# Side-chain replacements in a nanobody directed at an MqsR family toxin

The target was a bacterial MqsR family toxin from a type II toxin-antitoxin system.

Target sequence: MVSRESILMTDTPYYSLEKIKRLLRNSDTRIITRRDRQEAAALGYADDDEMVDRVSQVTLDEFKKKMPSEDMPGYWQDVYNSIEPDGTKIYIKLQIREESGVIISFKRK

Starting nanobody, numbered sequentially along the chain: QVQLVESGGGLVQPGGSLRLSCAASGFTFSDYGMSWVRQAPGEGFEWVSSIIVTGKTYDGDSAKGRFTTSRDDAKNTLYLQMSNLQPEDTGVYYCATVVLPYNLARISSWGQGTQVTVSS

Co-folded model of the target and the binder:
């Protein structure tokens, strides 16, 4: 079962995707910026609730990379590349900040 | 392996109330938006309402002011509270999972349905 490819895949998300999803479901533990709302609107997502519903469908197989945050030492950013039903690729960047789930990016790739 | 099981239907008089339940299993319920749809005898399917992972609801014309959709993620259960029922509400009520975004949304799984009959 463990393949040489599985052993060489060392990068995993810095933050638990399941914890991010849980935090995003409640507006009290959710952070989304105006810029992300504007980019998501261009993709057909009308509000925060619809953006969160889309992020809830992101899977670990879609994880691309993690990167440290230059603005917030000790924090990271997890990048996911996901595909819309019409084939459009979207770039979703996620973080946990304190006890809040953060959508840092939600845009067309 | 996905299972959606509706219950709570029955015979009621006009003006009556019913609470439908949909027990979900075989998937991570809290990750998916859910819908209620119904089918009257000899008719096509009519969308009744939807609720997404944040709890925000979307109501069809038939549901506005009379039906309330809710979810309990801890119990993997979707609910439809129906009030002021009328004979035109008679039909089989189904729960279903929904994939966003809504301009491309589709129902990916359906339950078996529960019969609601409203008659004098």
């Amino acid at each position: 079962m463990v393949s040489r490819e599985s052993i060489l895949m060392t990068d995993t998300p810095y933050y638990s995707l399941e914890k991010i999803k849980r935090l995003l479901r409640n507006s009290d533990t959710r952070i989304i910026t105006r810029r992300d709302r504007q980019e998501a609107a261009a993709l057909g997502y009308a509000d925060d609730d619809e953006m969160v519903d889309r992020v809830s469908q992101v899977t670990l197989d879609e994880f691309k990379k993690k990167m440290p945050s230059e603005d917030m030492p000790g924090y990271w950013q997890d990048v996911y590349n996901s595909i819309e039903p019409d084939g459009t690729k979207i770039y979703i960047k996620l973080q946990i900040r304190e006890e809040s789930g953060v959508i840092i990016s939600f845009k067309r790739k | 392996q996905v299972q959606l099981v509706e219950s709570g239907g029955g015979l009621v008089q006009p003006g009556g109330s019913l609470r439908l339940s949909c027990a979900a299993s075989g998937f991570t319920f809290s990750d998916y938006g859910m819908s209620w749809v119904r089918q009257a005898p000899g008719e096509g399917f009519e969308w009744v309402s939807s609720i997404i992972v944040t709890g925000k609801t979307y109501d069809g014309d038939s549901a506005k002011g009379r039906f309330t959709t809710s979810r309990d993620d801890a119990k993997n259960t979707l609910y439809l509270q129906m009030s002021n029922l009328q004979p035109e509400d008679t039909g089989v009520y189904y729960c279903a999972t929904v994939v966003l975004p809504y301009n491309l949304a589709r129902i990916s799984s359906w339950g078996q349905g529960t019969q609601v009959t409203v008659s004098s």

All structures, and all judgments of whether a replacement strengthened, weakened or preserved binding, were computed rather than measured.

## Lys56 to Arg and Val99 to Tyr

The first candidate replaced the nanobody's Lys56 with Arg and Val99 with Tyr. Lys56, in CDR2, had formed a salt bridge with target Asp47 and rested against Asp49, while Val99, in CDR3, had only grazed target Gln57. Predicted affinity rose, and this candidate became the incumbent, the design to beat.

Arg56 kept the lysine's contacts, and Tyr99 packed against target Arg54, Glu84 and Pro85. The pose shifted, giving the Gly33 backbone a hydrogen bond to target Asp53 but costing Thr54 its bond to target Asp49. The larger ring plausibly helped, although neither replacement was tested alone.

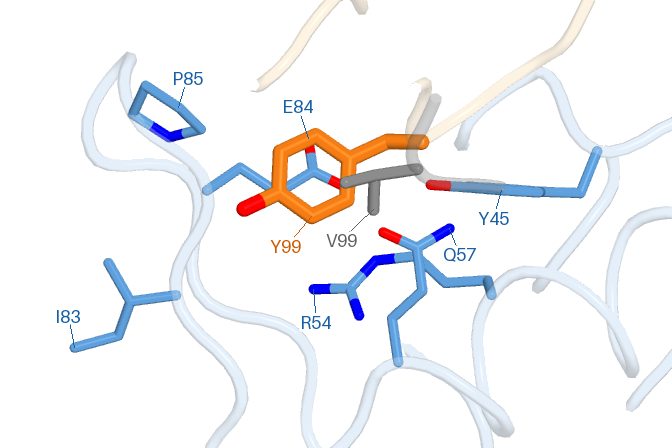
Val99 (gray, old binder laid onto the new pose) to Tyr (orange), with target residues including Arg54, Glu84 and Pro85 in blue. Each close-up shows one of several predicted models, with close polar atoms joined by dashes; the text goes by what most predictions agree on, which may be fewer bonds.

## Gly33 to Asn

Gly33 of CDR1, whose backbone bonded to target Asp53, was changed to Asn. The replacement was predicted to be strongly deleterious, and no reliable pose emerged. With the backbone so near the target helix, there may have been no room for a side chain.

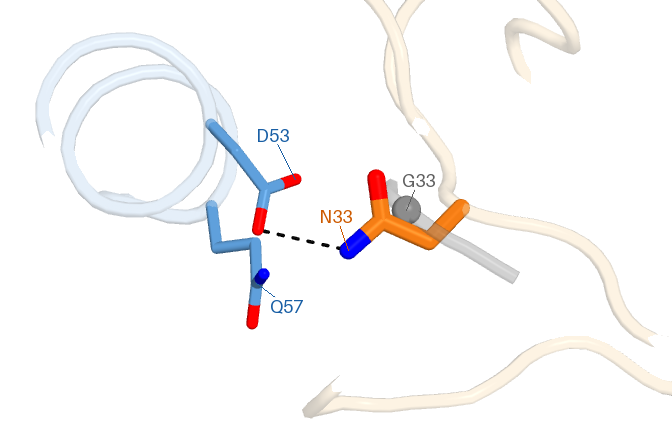
Gly33 to Asn, with target Asp53 and Gln57.

## Tyr58 to Asn

In CDR2, Tyr58 lay against target Glu50 and hydrogen-bonded to it. With Asn in its place, predicted affinity fell sharply. The complex could not be modelled with confidence; Asn can donate hydrogen bonds, but probably lacked the tyrosine's reach and bulk.

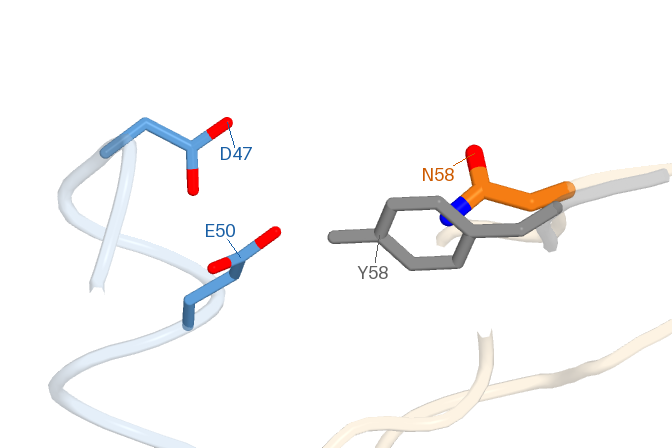
Tyr58 to Asn, with target Asp47 and Glu50.

## Tyr58 to Phe

Changing Tyr58 to Phe removed only the hydroxyl that had bonded to target Glu50. A large fall in predicted affinity followed. The ring still touched Glu50, but the hydrogen bond was gone, and binder Leu100 lost contact with the same glutamate. An aromatic ring alone was apparently insufficient.

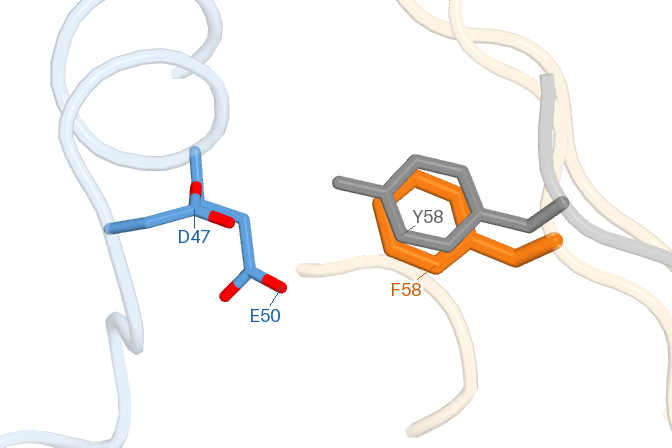
Tyr58 to Phe, with target Asp47 and Glu50.

## Arg56 to Lys and Tyr58 to Arg

This candidate returned Arg56, the salt-bridge partner of target Asp47, to Lys and changed Tyr58, beside target Glu50, to Arg. The pair was predicted to be highly deleterious and gave no dependable pose. Since Lys56 had been compatible with the starting complex, suspicion fell mainly on the loss of Tyr58, though its effect was not isolated.

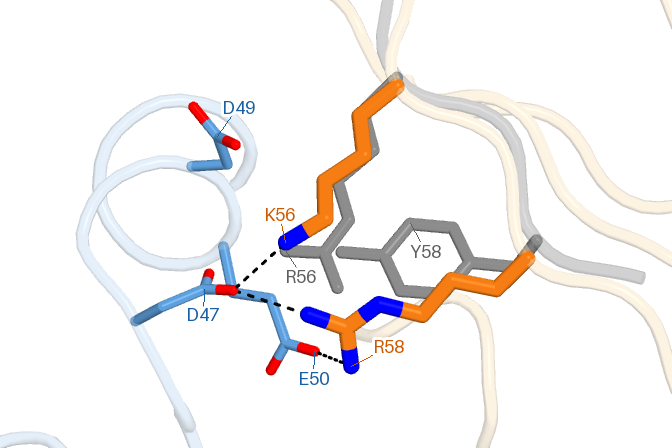
Arg56 to Lys and Tyr58 to Arg, with target Asp47, Asp49 and Glu50.

## Thr54 to Glu

Thr54 of CDR2, which rested against target Asp49 and Val52, became Glu. Predicted affinity dropped steeply, and the binder could not be placed confidently. A carboxylate next to Asp49, on an already acidic helix, was probably repelled.

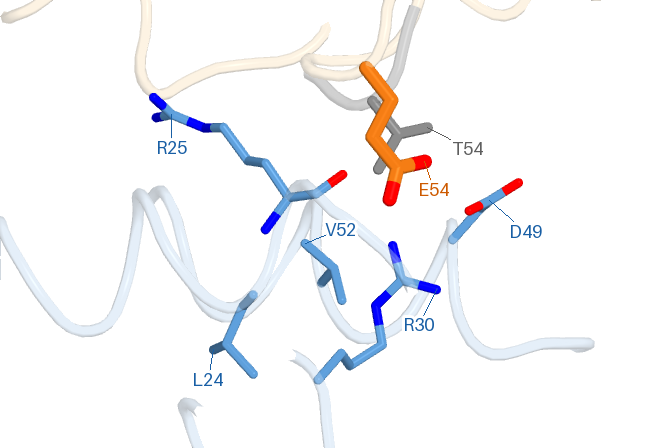
Thr54 to Glu, laid onto the earlier design's pose, with target residues including Arg25, Asp49 and Val52.

## Ser30 to Arg and Tyr102 to Val

Ser30 in CDR1 was replaced with Arg, and Tyr102 in CDR3 with Val. The serine's backbone had bonded to target Arg25, while the tyrosine had both packed against and bonded to target Glu50. Together they lowered predicted affinity.

Arg30 lay against the like-charged target Arg25, and Val102 found no stable partner. Binder Tyr99, Leu100 and Pro101 also lost some packing, despite gains at Thr54 and Arg106. Either charge repulsion or the loss of the tyrosine could have been responsible.

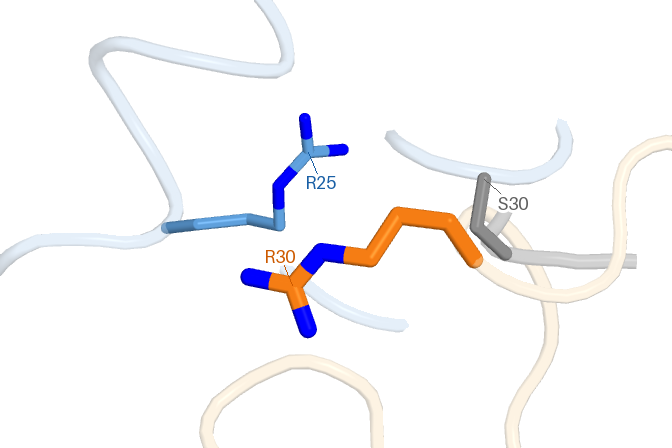
Ser30 to Arg, with target Arg25.

## Val98 to Thr

Val98 of CDR3, hydrogen-bonded through its backbone to target Gln57, was exchanged for the similarly shaped but more polar Thr. The replacement was predicted to be beneficial and was carried forward in a new incumbent. Thr98 made the same backbone bond, so the contacts did not explain the gain.

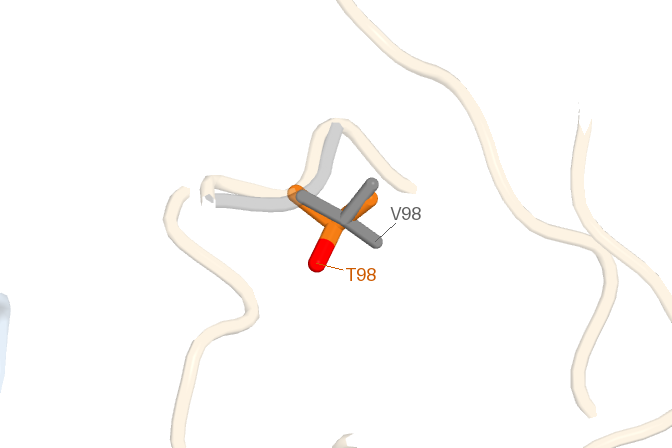
Val98 to Thr, with no target residue close enough to be drawn.

## Arg56 to His and Pro101 to Tyr

Arg56, by now salt-bridged to both Asp47 and Asp49 of the target, became His, and CDR3 Pro101, which lay against target Glu50, became Tyr. Predicted affinity fell greatly, with no credible pose. Histidine is shorter than arginine and mostly uncharged, and removing proline may have loosened the loop, but the two effects could not be separated.

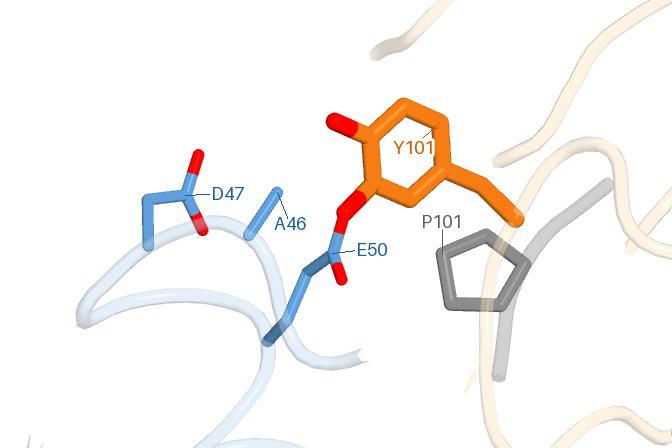
Pro101 to Tyr, with target Ala46, Asp47 and Glu50.

## Leu100 to Gln

Leu100 of CDR3 had packed against target Gly44, Tyr45 and Glu50 before its replacement with Gln. Predicted affinity rose, and the candidate became the incumbent.

Gln100 stayed against Tyr45 while hydrogen-bonding to Glu50 and the backbone of Gly44. Binder Arg106 also settled against target Tyr45, whereas Tyr58 lost its bond and packing with Glu50, and Thr54 drew back from target Asp49. The amide probably satisfied polar groups that leucine could only cover.

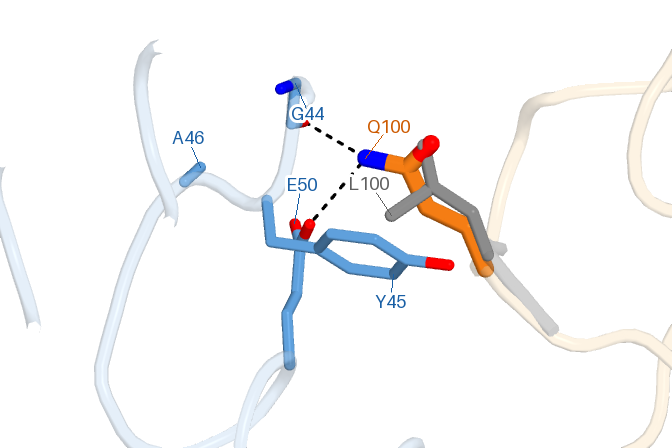
Leu100 to Gln, with target Gly44, Tyr45, Ala46 and Glu50.

## Thr54 to Ile

Thr54, now only brushing target Arg25, Arg30, Asp49 and Val52, was changed to Ile. The replacement was predicted to be neutral and was not kept. Ile54 packed against target Arg25 and Asp49, but binder Gly33 lost its backbone bond to target Asp53, perhaps cancelling any benefit.

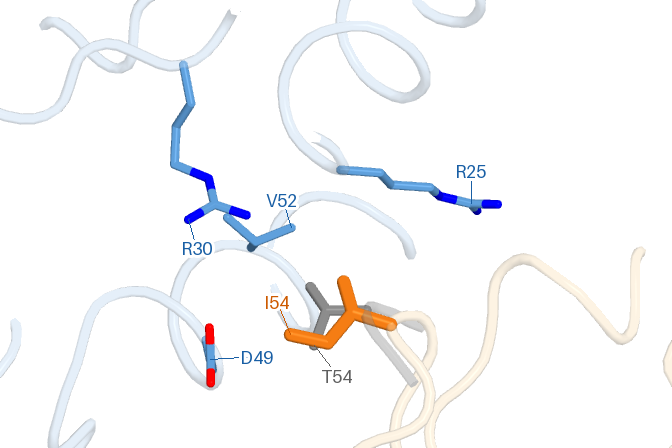
Thr54 to Ile, with target Arg25, Arg30, Asp49 and Val52.

## Gln100 to Gly

Replacing Gln100 with Gly removed the side chain that engaged target Gly44, Tyr45 and Glu50. This was predicted to be severely deleterious. Gly100 made only glancing contact with target Tyr45 and Asp53, and restored hydrogen bonds from binder Thr54 and Tyr58 did not compensate. The position seemed to need a side chain that filled the space, preferably with a polar tip.

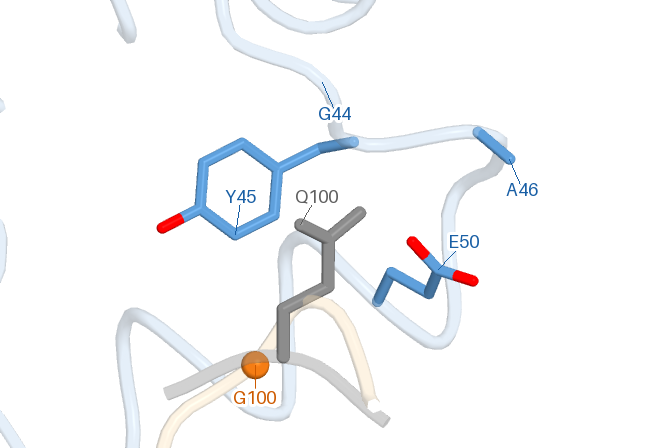
Gln100 to Gly, with target Gly44, Tyr45, Ala46 and Glu50.

## Thr54 to Ser

Thr54, in its loose contact with target Asp49 and nearby residues, was shortened to Ser. Predicted affinity was essentially unchanged, and the incumbent stood. Ser54 scarcely reached Asp49. Binder Tyr58 regained its bond to target Glu50, while Gln100 lost its own and Arg106 lost its bond to target Tyr45. Position 54 thus appeared tolerant of the uncharged residues tried.

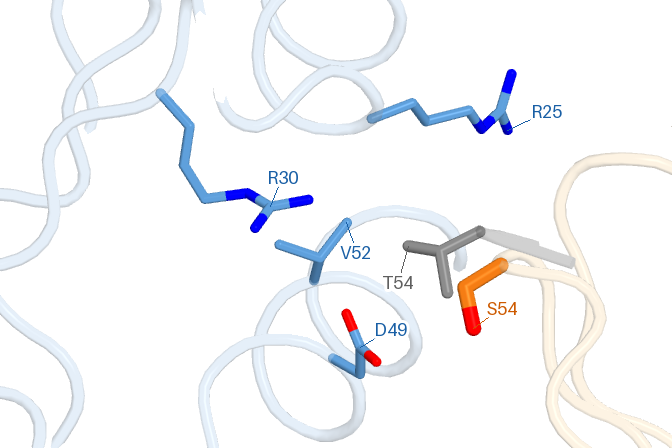
Thr54 to Ser, with target Arg25, Arg30, Asp49 and Val52.

## Tyr99 to Leu

Tyr99, then packed against target Arg54, Gln57 and Pro85, was exchanged for Leu. The predicted loss of affinity was large. Leu99 still met Arg54 and Pro85 but not Gln57. Binder Gln100 and Arg106 both lost packing with target Tyr45, and Arg106 its bond to the target Leu43 backbone, although Thr54 re-engaged target Asp49. The broad ring may have been seating the rest of CDR3.

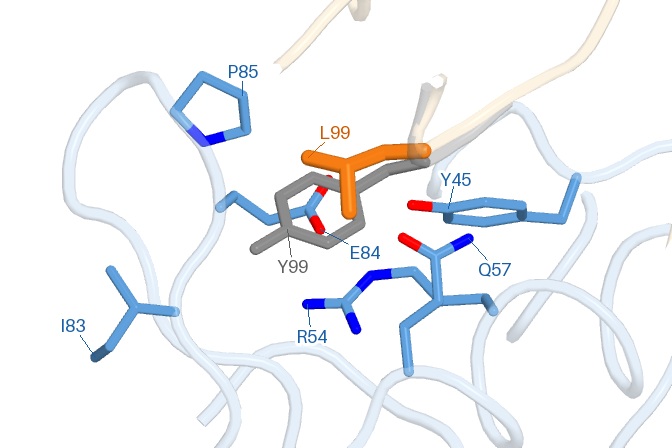
Tyr99 to Leu, with target residues including Tyr45, Arg54, Gln57 and Pro85.

## Asp31 to Glu and Tyr99 to Arg

Asp31 of CDR1 became Glu, and Tyr99 became Arg. The aspartate, though near target Glu18, had formed salt bridges with target Lys21 and Arg25 and a backbone bond to Ser56; the tyrosine had covered target Arg54, Gln57 and Pro85. The combination was predicted to be strongly deleterious, leaving no trustworthy pose. Arg99 may have been repelled by target Arg54, and the longer Glu31 may have fitted its salt bridges poorly, but neither was examined separately.

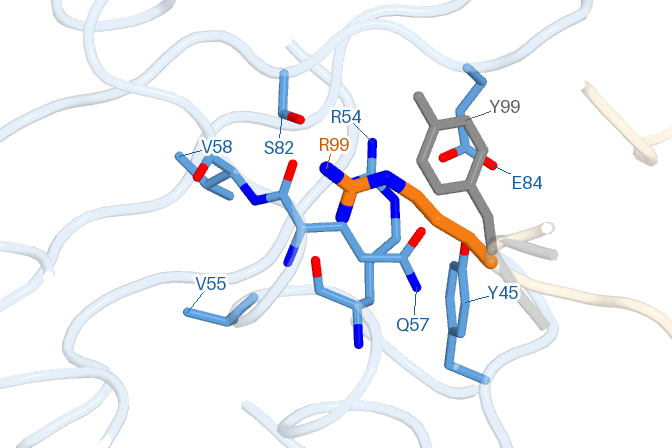
Tyr99 to Arg, laid onto the earlier design's pose, with target residues including Arg54, Gln57 and Glu84.

## Ile52 to Val

Ile52 of CDR2, lying against target Asp49 and Asp53, was trimmed to Val. Predicted affinity fell markedly. Val52 retained contact with Asp53 but no longer reached Asp49, suggesting that the fit against this helix depended on a single methyl group.

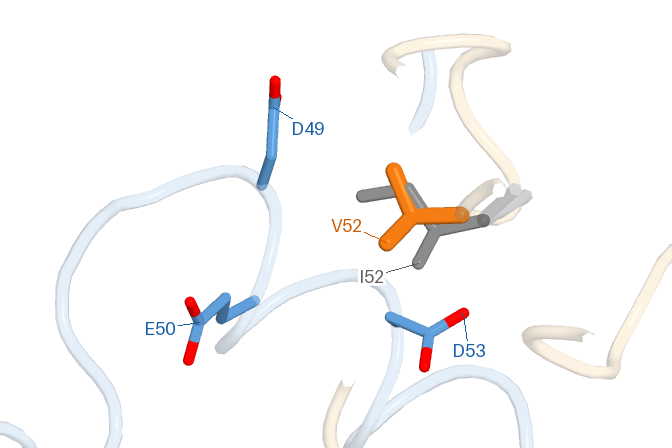
Ile52 to Val, with target Asp49, Glu50 and Asp53.

## Pro101 to Arg

Pro101, packed against target Glu50, was replaced with Arg. The prediction was a steep fall in affinity, without a well-defined pose. Although arginine complements glutamate in charge, this result and the earlier Tyr101 candidate were both consistent with a need for proline's compact, rigid ring.

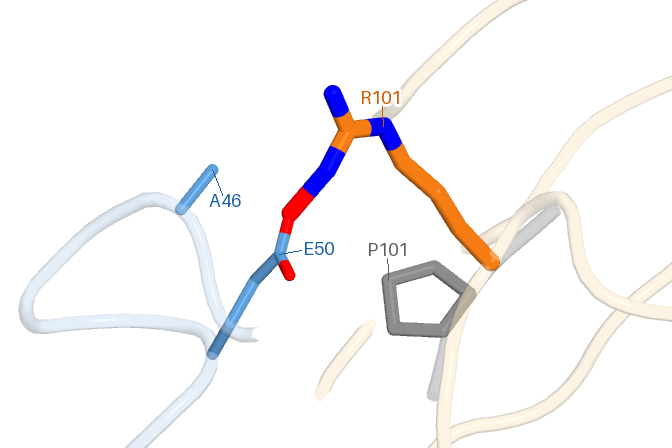
Pro101 to Arg, with target Ala46 and Glu50.

## Tyr58 to Ala

Tyr58, which in the incumbent only skimmed target Asp47, Asp49 and Glu50, was reduced to Ala. The replacement was predicted to be highly deleterious, and no convincing pose was found. Such light contacts did not account for the result. The tyrosine may have supported neighboring loops or bonded to Glu50 intermittently.

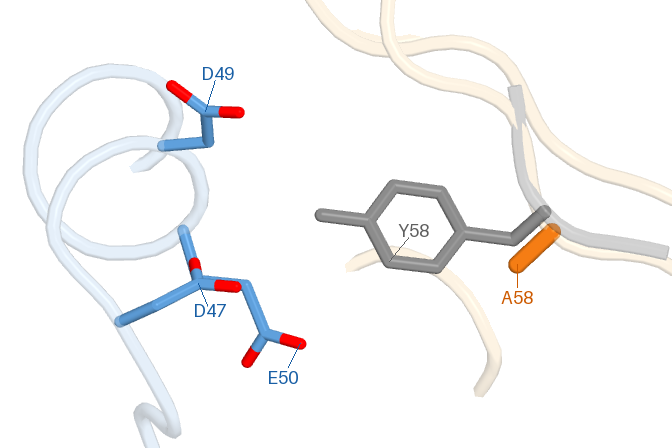
Tyr58 to Ala, with target Asp47, Asp49 and Glu50.

## The resulting design and the target's preferences

The best design carried Lys56 to Arg, Val98 to Thr, Val99 to Tyr and Leu100 to Gln. Its interface was modelled with confidence, and its predicted affinity was far above that of the starting nanobody.

Final sequence: QVQLVESGGGLVQPGGSLRLSCAASGFTFSDYGMSWVRQAPGEGFEWVSSIIVTGRTYDGDSAKGRFTTSRDDAKNTLYLQMSNLQPEDTGVYYCATTYQPYNLARISSWGQGTQVTVSS

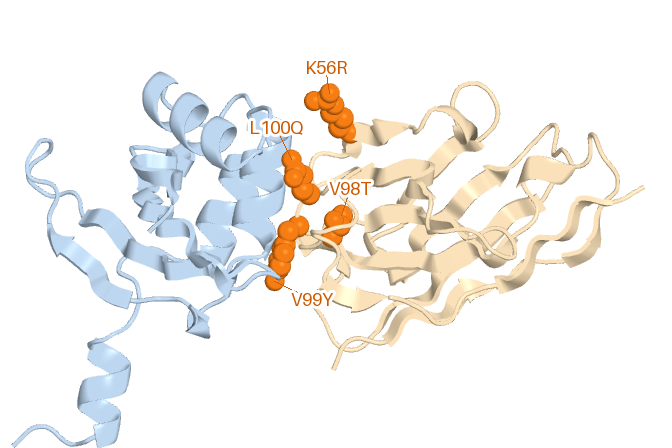
The whole final complex, with the target in pale blue, the binder in pale orange and side chains that differ from the start as orange spheres.

The predictions favored a close fit to the target helix running from Asp49 to Gln57. In CDR3, this meant a broad aromatic Tyr99 against target Arg54, Gln57 and Pro85, a polar Gln100 reaching target Gly44 and Glu50, and a compact Pro101 beside Glu50. Thr was preferred to Val at position 98 for reasons that remained unclear. In the other loops, the predictions favored glycine at 33, the full length of Ile52, and tyrosine at 58, where every alternative tried fared much worse.

Charge pairing completed the modelled interface: binder Asp31 met target Lys21 and Arg25, Arg56 met target Asp47 and Asp49, and Arg106 met target Glu84. Binder Tyr102 bonded to target Glu50, and the backbones of Ser30, Gly33, Val53 and Thr98 supplied further hydrogen bonds. The individual importance of these contacts was not established.

Position 54 accepted Thr, Ser or Ile, but an acid there was disfavored. The predictions also argued against shrinking the side chains at 52, 58, 99 or 100, enlarging those at 33 or 101, and, less certainly, placing arginine beside the target's Arg25 or Arg54.